# Mutating a nanobody against the immunity protein Imm1

The target is the immunity protein Imm1 from Plantactinospora, or possibly one domain of it.

Target sequence: MVAVGWGSSRWRAVGDVAELDALLAGLAVISTGPQVVGLYPPRFLEPGFRPGGQPGLPSLQLGLGHPMRGFLYWAGPHPSLGYELELPSWPAEVERIEFDYGGDPITCGPKLASVTPGAVRDAALEYAATGLRPTRVHWRDS

Starting nanobody, numbered sequentially rather than by an antibody scheme: EVQLVESGGGVVQPGGSLRLSCVASRINYRLDVVAWYRQTPGNQRDWLATIISAGLIGYADSVKGRFTVSRDNAKNTVYLQMNSLRPEDTALYYCRDRENGYWGQGTLVTVSS

Co-folded model of the target and the binder:
Amino acid sequence: MVAVGWGSSRWRAVGDVAELDALLAGLAVISTGPQVVGLYPPRFLEPGFRPGGQPGLPSLQLGLGHPMRGFLYWAGPHPSLGYELELPSWPAEVERIEFDYGGDPITCGPKLASVTPGAVRDAALEYAATGLRPTRVHWRDS
Amino acid sequence: EVQLVESGGGVVQPGGSLRLSCVASRINYRLDVVAWYRQTPGNQRDWLATIISAGLIGYADSVKGRFTVSRDNAKNTVYLQMNSLRPEDTALYYCRDRENGYWGQGTLVTVSS
């Protein structure tokens, strides 16, 4: 089970990998543009739980819904950014791309938007299966 | 039960700089996603910047290039560096924990000639 957060205050419990895959597929095609989606341990949904301030809580932030690039941020004991070694060239006319974080536009250049959309989904599904930092990408300290 | 605490506000001339700090009142409360806002009397709070991590940052157009948000994880502190200040930057500045919704009390910045 994984707690999924997006938008201003939307949260959903997801019981398995297939449910997460379907939810992320739907979120990735929202016409309002790319967005940040958070994946958290199911404790985030418990009444009275305070998700901020929890040391070492293993969570994954996704840059989801851009057609060419996304990001992965691991907020566990070793905060890190995911990357792939081989990516398409960054478009020459685009300095940064945006991901909506609950109304706050987060802008990323090529060093931060450093995974493909496929890698974002594959990493998210691995997290849902394991509860651990995904191994499907490389990680660097952030 | 948790308060965010802003500090570093004050009076500065146009063109000057200030650095604001945001900490939690509780020693073991880790700041994760933090946003900065400002408010003038009679108006809604305006979003300025959000930091998810070092490098995953968004800025409002009105402050882009002049304000820089940063985080020191060892000190559990988020900063707002404000450069090239203008009289229209005069406001009460707030930090907010975006995950739990906690706000600080605000710190006053006055830019006057």

All structures and outcomes below are predictions from a structural model and have not been verified by experiment.

1. V33A is computed to be strongly favorable. In the binder's CDR1, both Val33 and its replacement rest against the target's Tyr101, so the main differences arise elsewhere. In CDR2, Ala54 gains contact with target Phe71 and Tyr73, and Leu56 reaches target Phe99, while Ile52 and Leu56 leave Tyr73 and Ile52 also leaves target Val36. The smaller side chain may let CDR2 settle differently against these aromatic rings. This mutant becomes the template.

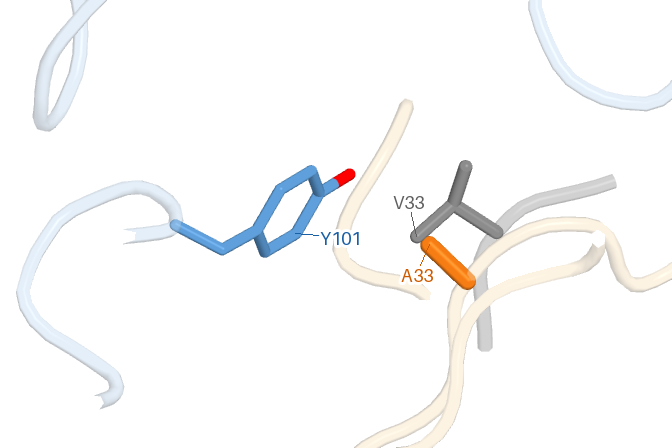
V33A beside target Tyr101, with the old side chain in gray, the new one in orange and target residues in blue. Each close-up shows one of several predicted models, with close polar atoms joined by dashes; the description keeps to bonds found in a majority of the models.

2. Y59F+E99I ranks far worse than the template. Binder position 59, in CDR2, only grazes the target's Pro105 with either ring. In CDR3, Glu99 lay against target Gly52 and hydrogen-bonded to Tyr101, whereas isoleucine, which has no polar group, leans on target Tyr40. Despite some new contacts elsewhere, the binder's Ala54 loses both its aromatic partners. The two mutations cannot be judged separately, and neither is kept.

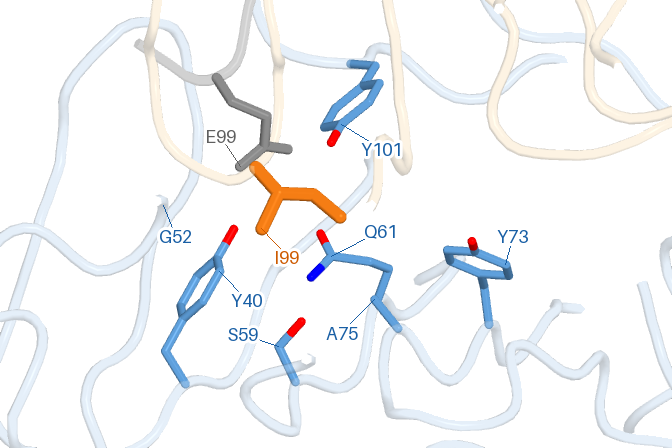
E99I with surrounding target residues, including Tyr40, Gly52 and Tyr101.

3. I52S gives a much poorer predicted binder. Ile52 of CDR2 spans the target's Tyr101 and Ile106, but serine reaches only Tyr101. Nearby, binder Ala54 loses target Phe71, and Leu56 loses target Phe99 and Thr107. A small polar group is probably a poor filler between two largely nonpolar side chains, and the surrounding loop seems to depend on that space being filled.

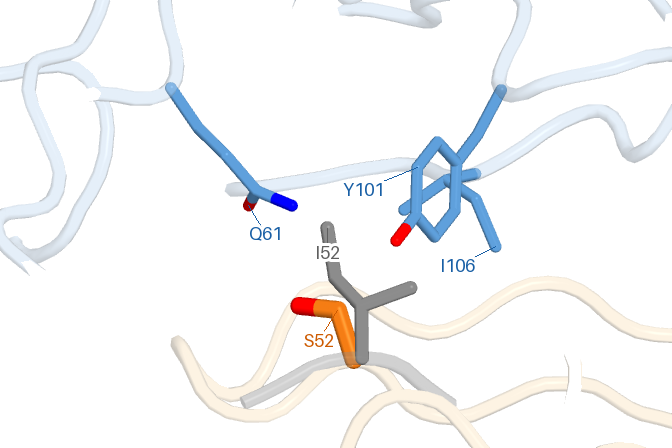
I52S among target Gln61, Tyr101 and Ile106.

4. A33W+T50E is predicted to impair binding severely. The model finds no reliable placement for this mutant, so only the template's contacts can guide an explanation. There, binder Ala33 touches the target's Tyr101, while Thr50 of CDR2 hydrogen-bonds to target Asp104 and lies against Ile106. Tryptophan may be too large for a site where alanine outperforms valine, and glutamate would bring a negative charge close to Asp104. Either could suffice.

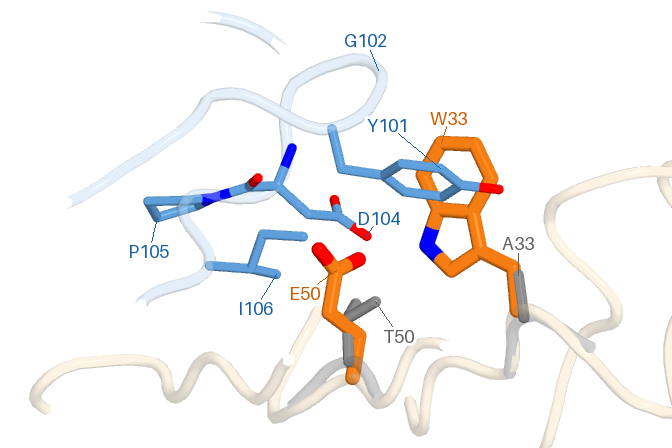
T50E and A33W, overlaid on the template's pose, near target Tyr101, Asp104 and Ile106.

5. G58A is computed to be highly unfavorable. Gly58 of the binder's CDR2 only brushes the target's Pro105 and Ile106, yet adding one methyl group leaves the complex without a dependable structure. Such light contacts do not explain the result. There may be no room for a side chain where the two backbones approach, or the binder may need glycine's conformational freedom here.

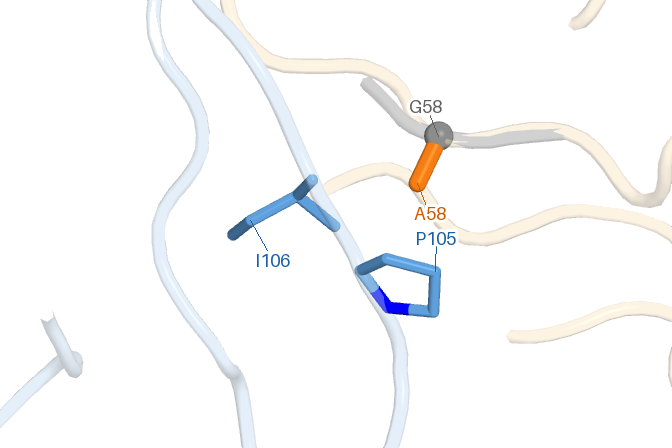
G58A, overlaid on the template's pose, next to target Pro105 and Ile106.

6. I52T ranks worse than the template, though by less than the serine mutant. Threonine, branched like isoleucine, still touches the target's Tyr101 and Ile106. Binder Leu56 picks up target Leu112 but again loses Phe99 and Thr107, and Ala54 again loses target Phe71. The order of isoleucine, then threonine, then serine suggests that position 52 benefits from nonpolar bulk.

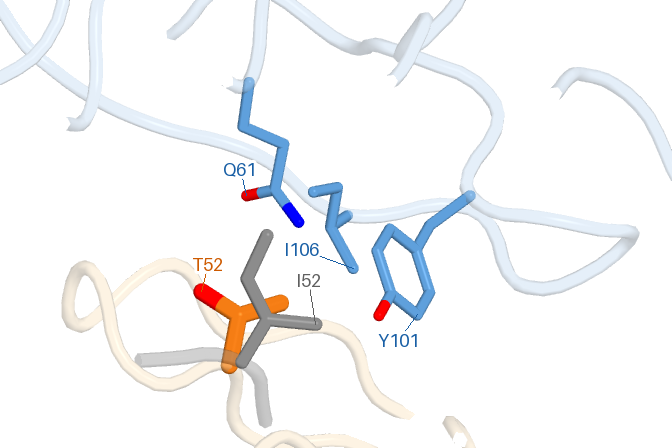
I52T among target Gln61, Tyr101 and Ile106.

7. With L56I+R98Y, the nanobody is a far poorer predicted binder. No trustworthy pose emerges, and both mutations alter well-connected residues. In the template, Leu56 nestles among the target's Phe71, Phe99, Ile106, Thr107 and Cys108. Arg98 of CDR3 lies along target Tyr101, hydrogen-bonds to the Gly102 backbone and forms a salt bridge with Asp104. Isoleucine changes the shape of the first side chain and tyrosine removes the charge of the second, but their shares of the loss are unknown.

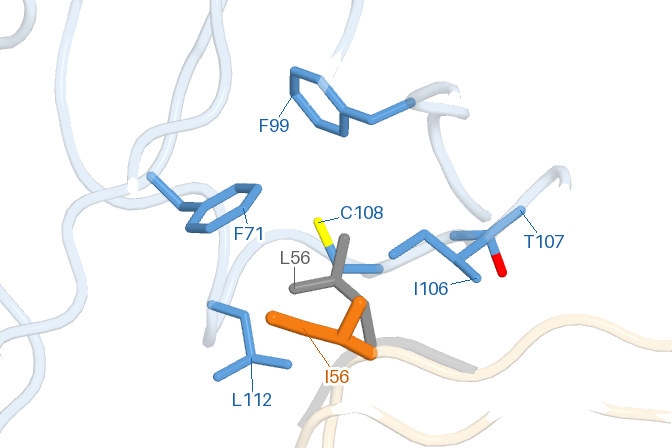
L56I, overlaid on the template's pose, with target residues including Phe71, Phe99, Ile106 and Cys108.

8. S53D ranks far worse. Ser53 of CDR2 rests on the target's Tyr73, and aspartate keeps this contact while adding a hydrogen bond to the same residue. However, binder Ala54 loses target Phe71 and Tyr73, and Leu56 exchanges target Phe99 for Tyr73. The new bond apparently fails to repay the disturbed packing and the cost of partly burying a charge.

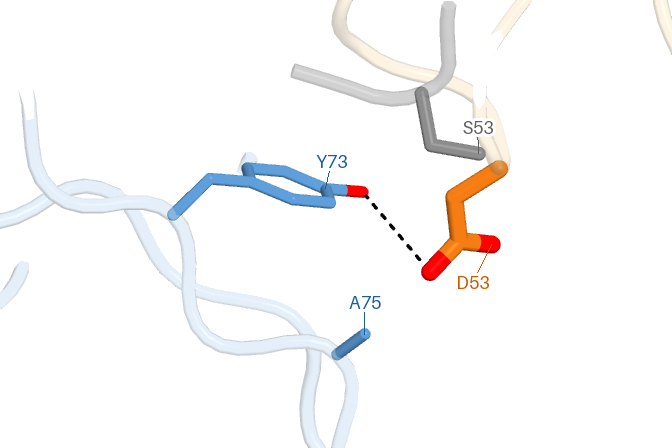
S53D near target Tyr73 and Ala75.

9. N28G+E99Q is predicted to improve binding. Position 28 of CDR1 only skims the target's 52–55 segment, both before and after. In CDR3, Gln99 rests on target Pro51, giving up the glutamate's contact with Gly52 and its hydrogen bond to Tyr101. Binder Arg30 gains a backbone-to-backbone hydrogen bond with target Gly52, and Leu56 adds target Leu112. A more flexible CDR1 or a neutral residue at 99 might ease the fit, but neither mutation can be credited alone. Both join V33A in the new template.

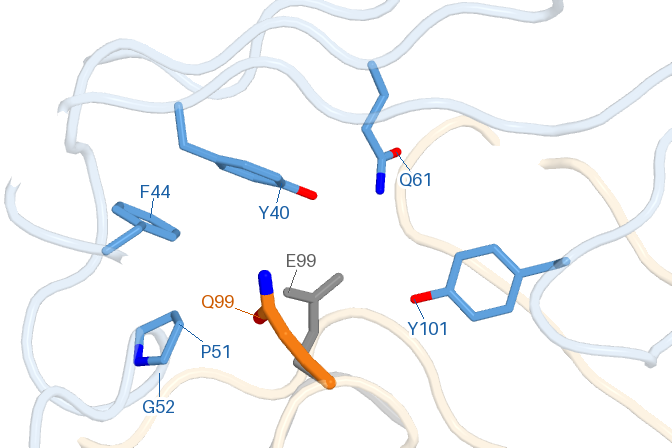
E99Q with surrounding target residues, including Pro51, Gly52 and Tyr101.

10. L56I, now on its own, is computed to be strongly unfavorable. Isoleucine keeps the target's Phe71, Ile106 and Cys108 and gains Leu81, but loses Phe99, Thr107 and Leu112. Binder Ala54 also slips off Phe71, and new contacts from Thr50, Ile52 and Arg98 evidently do not compensate. Leucine and isoleucine are isomers, so this site probably selects for shape, with branching next to the backbone fitting less well.

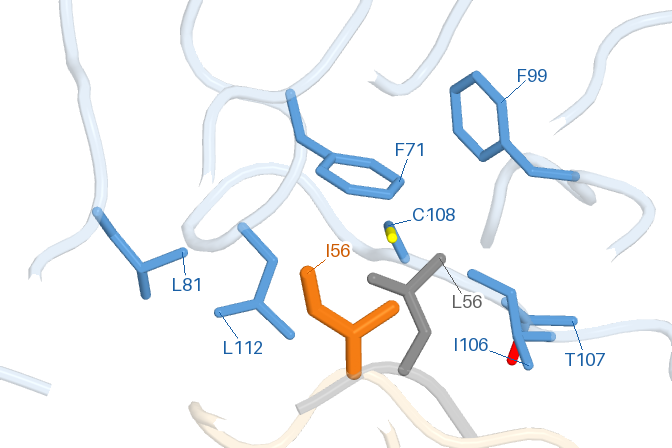
L56I with target residues including Phe71, Leu81, Phe99, Ile106 and Leu112.

11. Y29D yields a poorer predicted binder. Tyr29 of CDR1 covers the target's Gly52 and Gly53, whose exposed backbone suits a flat ring. Aspartate loses this packing and forms a backbone hydrogen bond to Gly52. Binder Arg30 in turn gives up its own bond to Gly52 and its contact with Pro55, and hydrogen-bonds to target Ser59. Binder Arg26 also comes near the like-charged Arg50 of the target, which may add to the penalty.

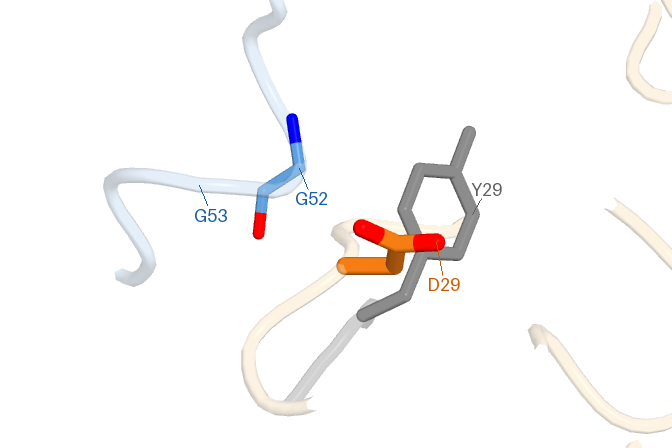
Y29D beside target Gly52 and Gly53.

12. L56D is predicted to impair binding greatly. The model cannot settle on a bound arrangement. In the template, Leu56 occupies a mostly hydrophobic site lined by the target's Phe71, Phe99, Ile106, Cys108 and Leu112. Aspartate branches at the same carbon as leucine, but its carboxylate would have to shed water to enter. The site therefore seems to require nonpolar character as well as shape.

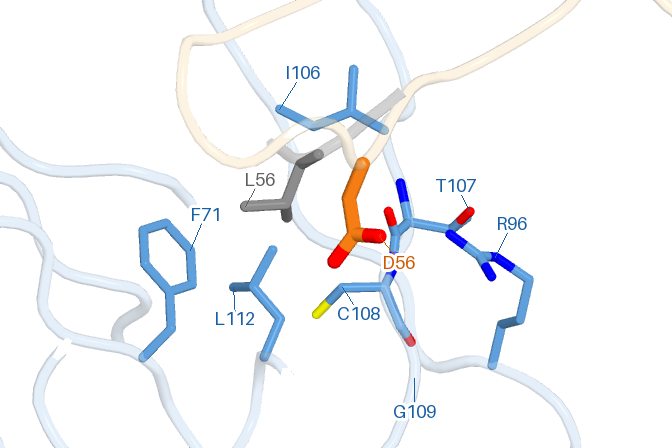
L56D, overlaid on the template's pose, with target residues including Phe71, Ile106, Cys108 and Leu112.

13. G58S+R98Y ranks far worse than the template. Again there is no reliable structure to inspect. Serine adds a side chain at binder position 58, where even alanine is poorly tolerated, and tyrosine cannot reproduce the salt bridge from Arg98 to the target's Asp104. Since the change at 58 could account for the whole loss, this mutant says little about position 98 itself.

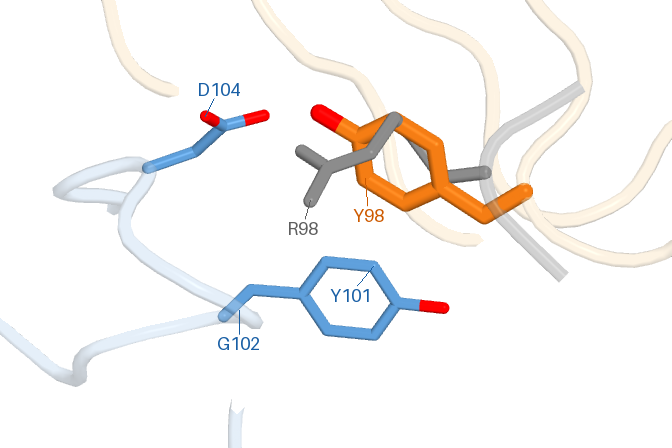
R98Y, overlaid on the template's pose, near target Tyr101, Gly102 and Asp104.

14. A35R+I57V is computed to be unfavorable. Ala35, at the end of CDR1, hardly reaches the target's Asp104. Arginine there forms a salt bridge with it, lies against target Tyr101 and hydrogen-bonds to that residue's backbone. Meanwhile, binder Arg98 loses its own salt bridge to Asp104 and its bond to target Gly102, suggesting that the two arginines compete for one site. Val57 in CDR2 preserves the backbone hydrogen bonds to target Thr107, although Leu56 loses Leu112. A contribution from I57V cannot be excluded.

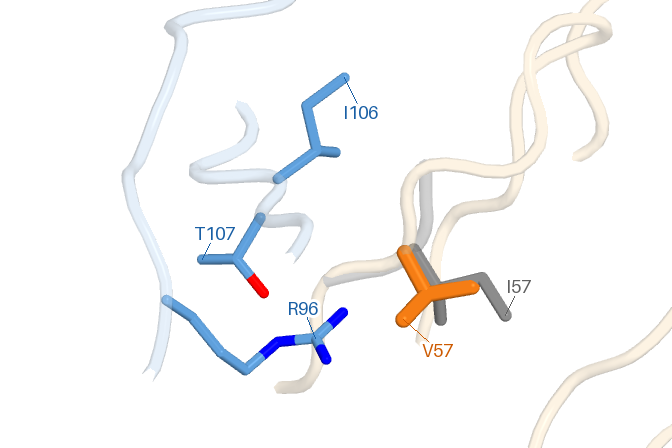
I57V near target Arg96, Ile106 and Thr107.

15. L56F+I57L makes a much poorer predicted binder. Phenylalanine stays in the hydrophobic site and adds the target's Tyr73 and Leu81, but loses Phe99 and Thr107. Leu57 keeps the backbone-to-backbone hydrogen bond with Thr107 and loses the other bond to that residue, while binder Ala54 leaves target Phe71. The larger ring may push CDR2 out of position, though the mutation at 57 could also be responsible.

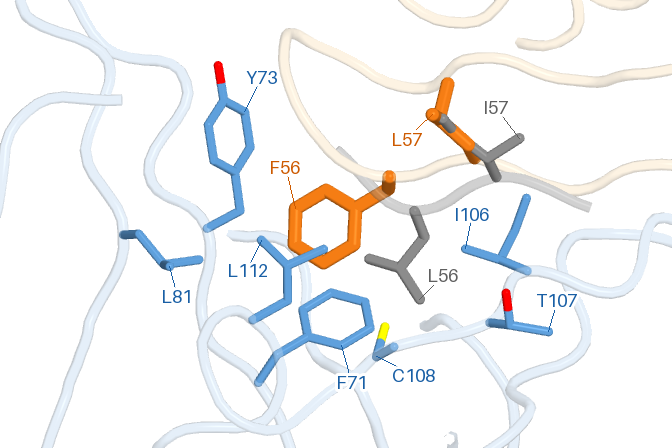
L56F and I57L with target residues including Phe71, Tyr73, Ile106 and Thr107.

16. For R30H+T50I, the computed effect is very unfavorable. In CDR1, His30 lies along the target's Gly53, Gln54 and Pro55 but lacks the backbone bond that Arg30 made to Gly52. Ile50 touches target Tyr101 and Asp104, without threonine's hydrogen bond to Asp104 or its contact with Ile106. Binder Tyr37 bonds to Asp104 instead, but Ala54 loses its aromatic partners and binder Lys64 approaches the like-charged Arg96 of the target. Replacing a hydroxyl beside a carboxylate is a plausible cost, though it is not tested alone.

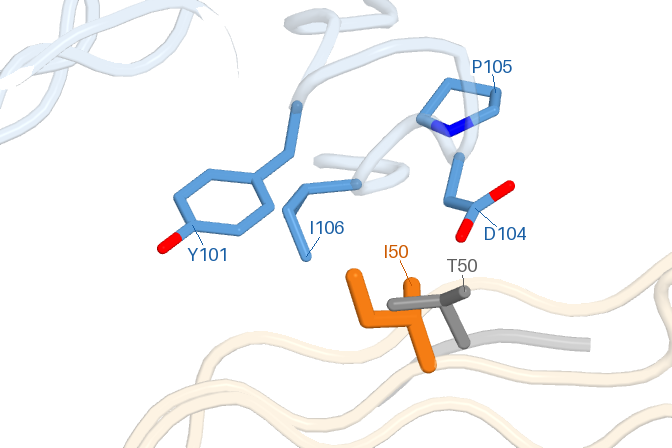
T50I with target Tyr101, Asp104, Pro105 and Ile106.

17. A54K+R98P is predicted to impair binding severely. The mutant has no convincing pose. Lysine puts a long, charged side chain where binder Ala54 fits against the target's Phe71 and Tyr73. Proline removes the charge with which Arg98 engages target Asp104, and it also constrains the CDR3 backbone. Either change could disrupt the interface.

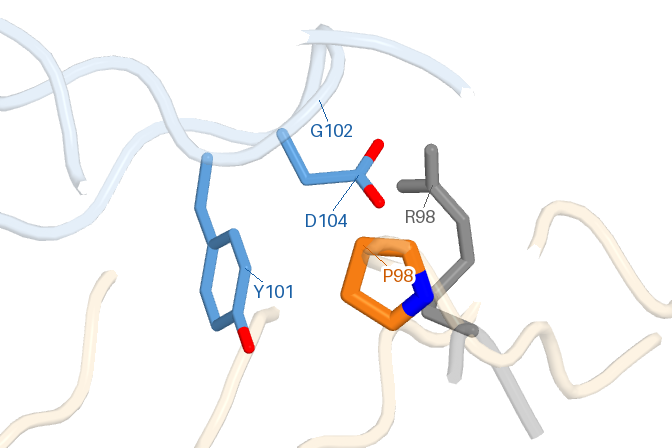
R98P, overlaid on the template's pose, near target Tyr101, Gly102 and Asp104.

18. A54M+Y59F ranks far worse. Met54 leaves the target's Phe71 and Tyr73 and only glances off Ser142, while position 59 remains in marginal contact with target Pro105. Binder Ile52 and Leu56 now touch Tyr73, but Leu56 loses target Phe99 and Thr107, and Arg30 loses target Pro55. Methionine may be too long for the space that alanine fills. However, Y59F occurs in another poorly ranked mutant and may contribute as well.

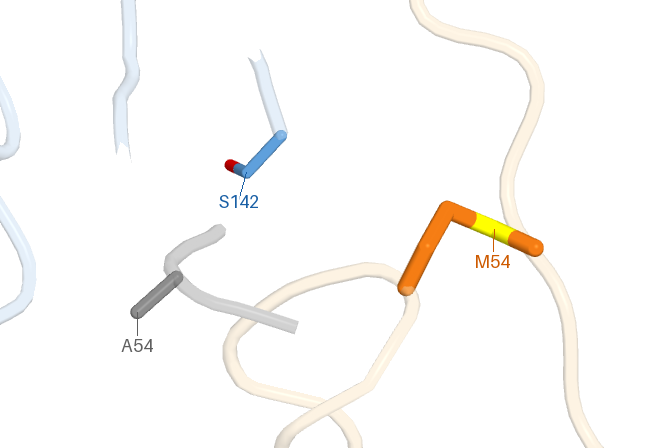
A54M near target Ser142, with the template overlaid on the mutant's pose.

The best design is mutant 9, which carries N28G+V33A+E99Q. It is a far better predicted binder than the starting nanobody, and its interface is modelled with confidence.

Final sequence: EVQLVESGGGVVQPGGSLRLSCVASRIGYRLDAVAWYRQTPGNQRDWLATIISAGLIGYADSVKGRFTVSRDNAKNTVYLQMNSLRPEDTALYYCRDRQNGYWGQGTLVTVSS

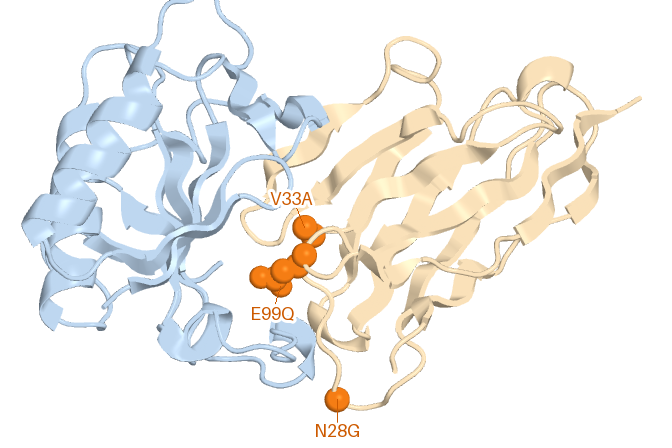
The final complex, with the target in pale blue, the binder in pale orange and the side chains that differ from the start as orange spheres.

The predictions favor a binder whose CDR2 fits closely against the target's hydrophobic surface. Leucine at binder position 56 suits the site formed by target Phe71, Phe99, Ile106, Cys108 and Leu112, and isoleucine at 52 spans target Tyr101 and Ile106. Small residues complete the fit: alanine at 33, serine at 53, alanine at 54 and glycine at 58. The backbone of binder residue 57 pairs with target Thr107.

At the target's Asp104, the favored design has hydrogen bonds from framework Trp47 and from Thr50, together with a salt bridge from Arg98, although none of these binder residues is mutated alone. Along the target's 50–55 segment, the predictions favor tyrosine at binder position 29 and the combination of Gly28 and Gln99, with binder Arg30, Asn100 and Tyr102 supplying further contacts.

On the same evidence, a binder should avoid aspartate at 29, 53 or 56, isoleucine at 56, small polar residues at 52 and a side chain at 58. Bulk at 33 or 54 and a second arginine aimed at target Asp104 are also suspect, though less firmly. A new hydrogen bond or salt bridge is not computed to pay off in the mutants where it displaces existing contacts.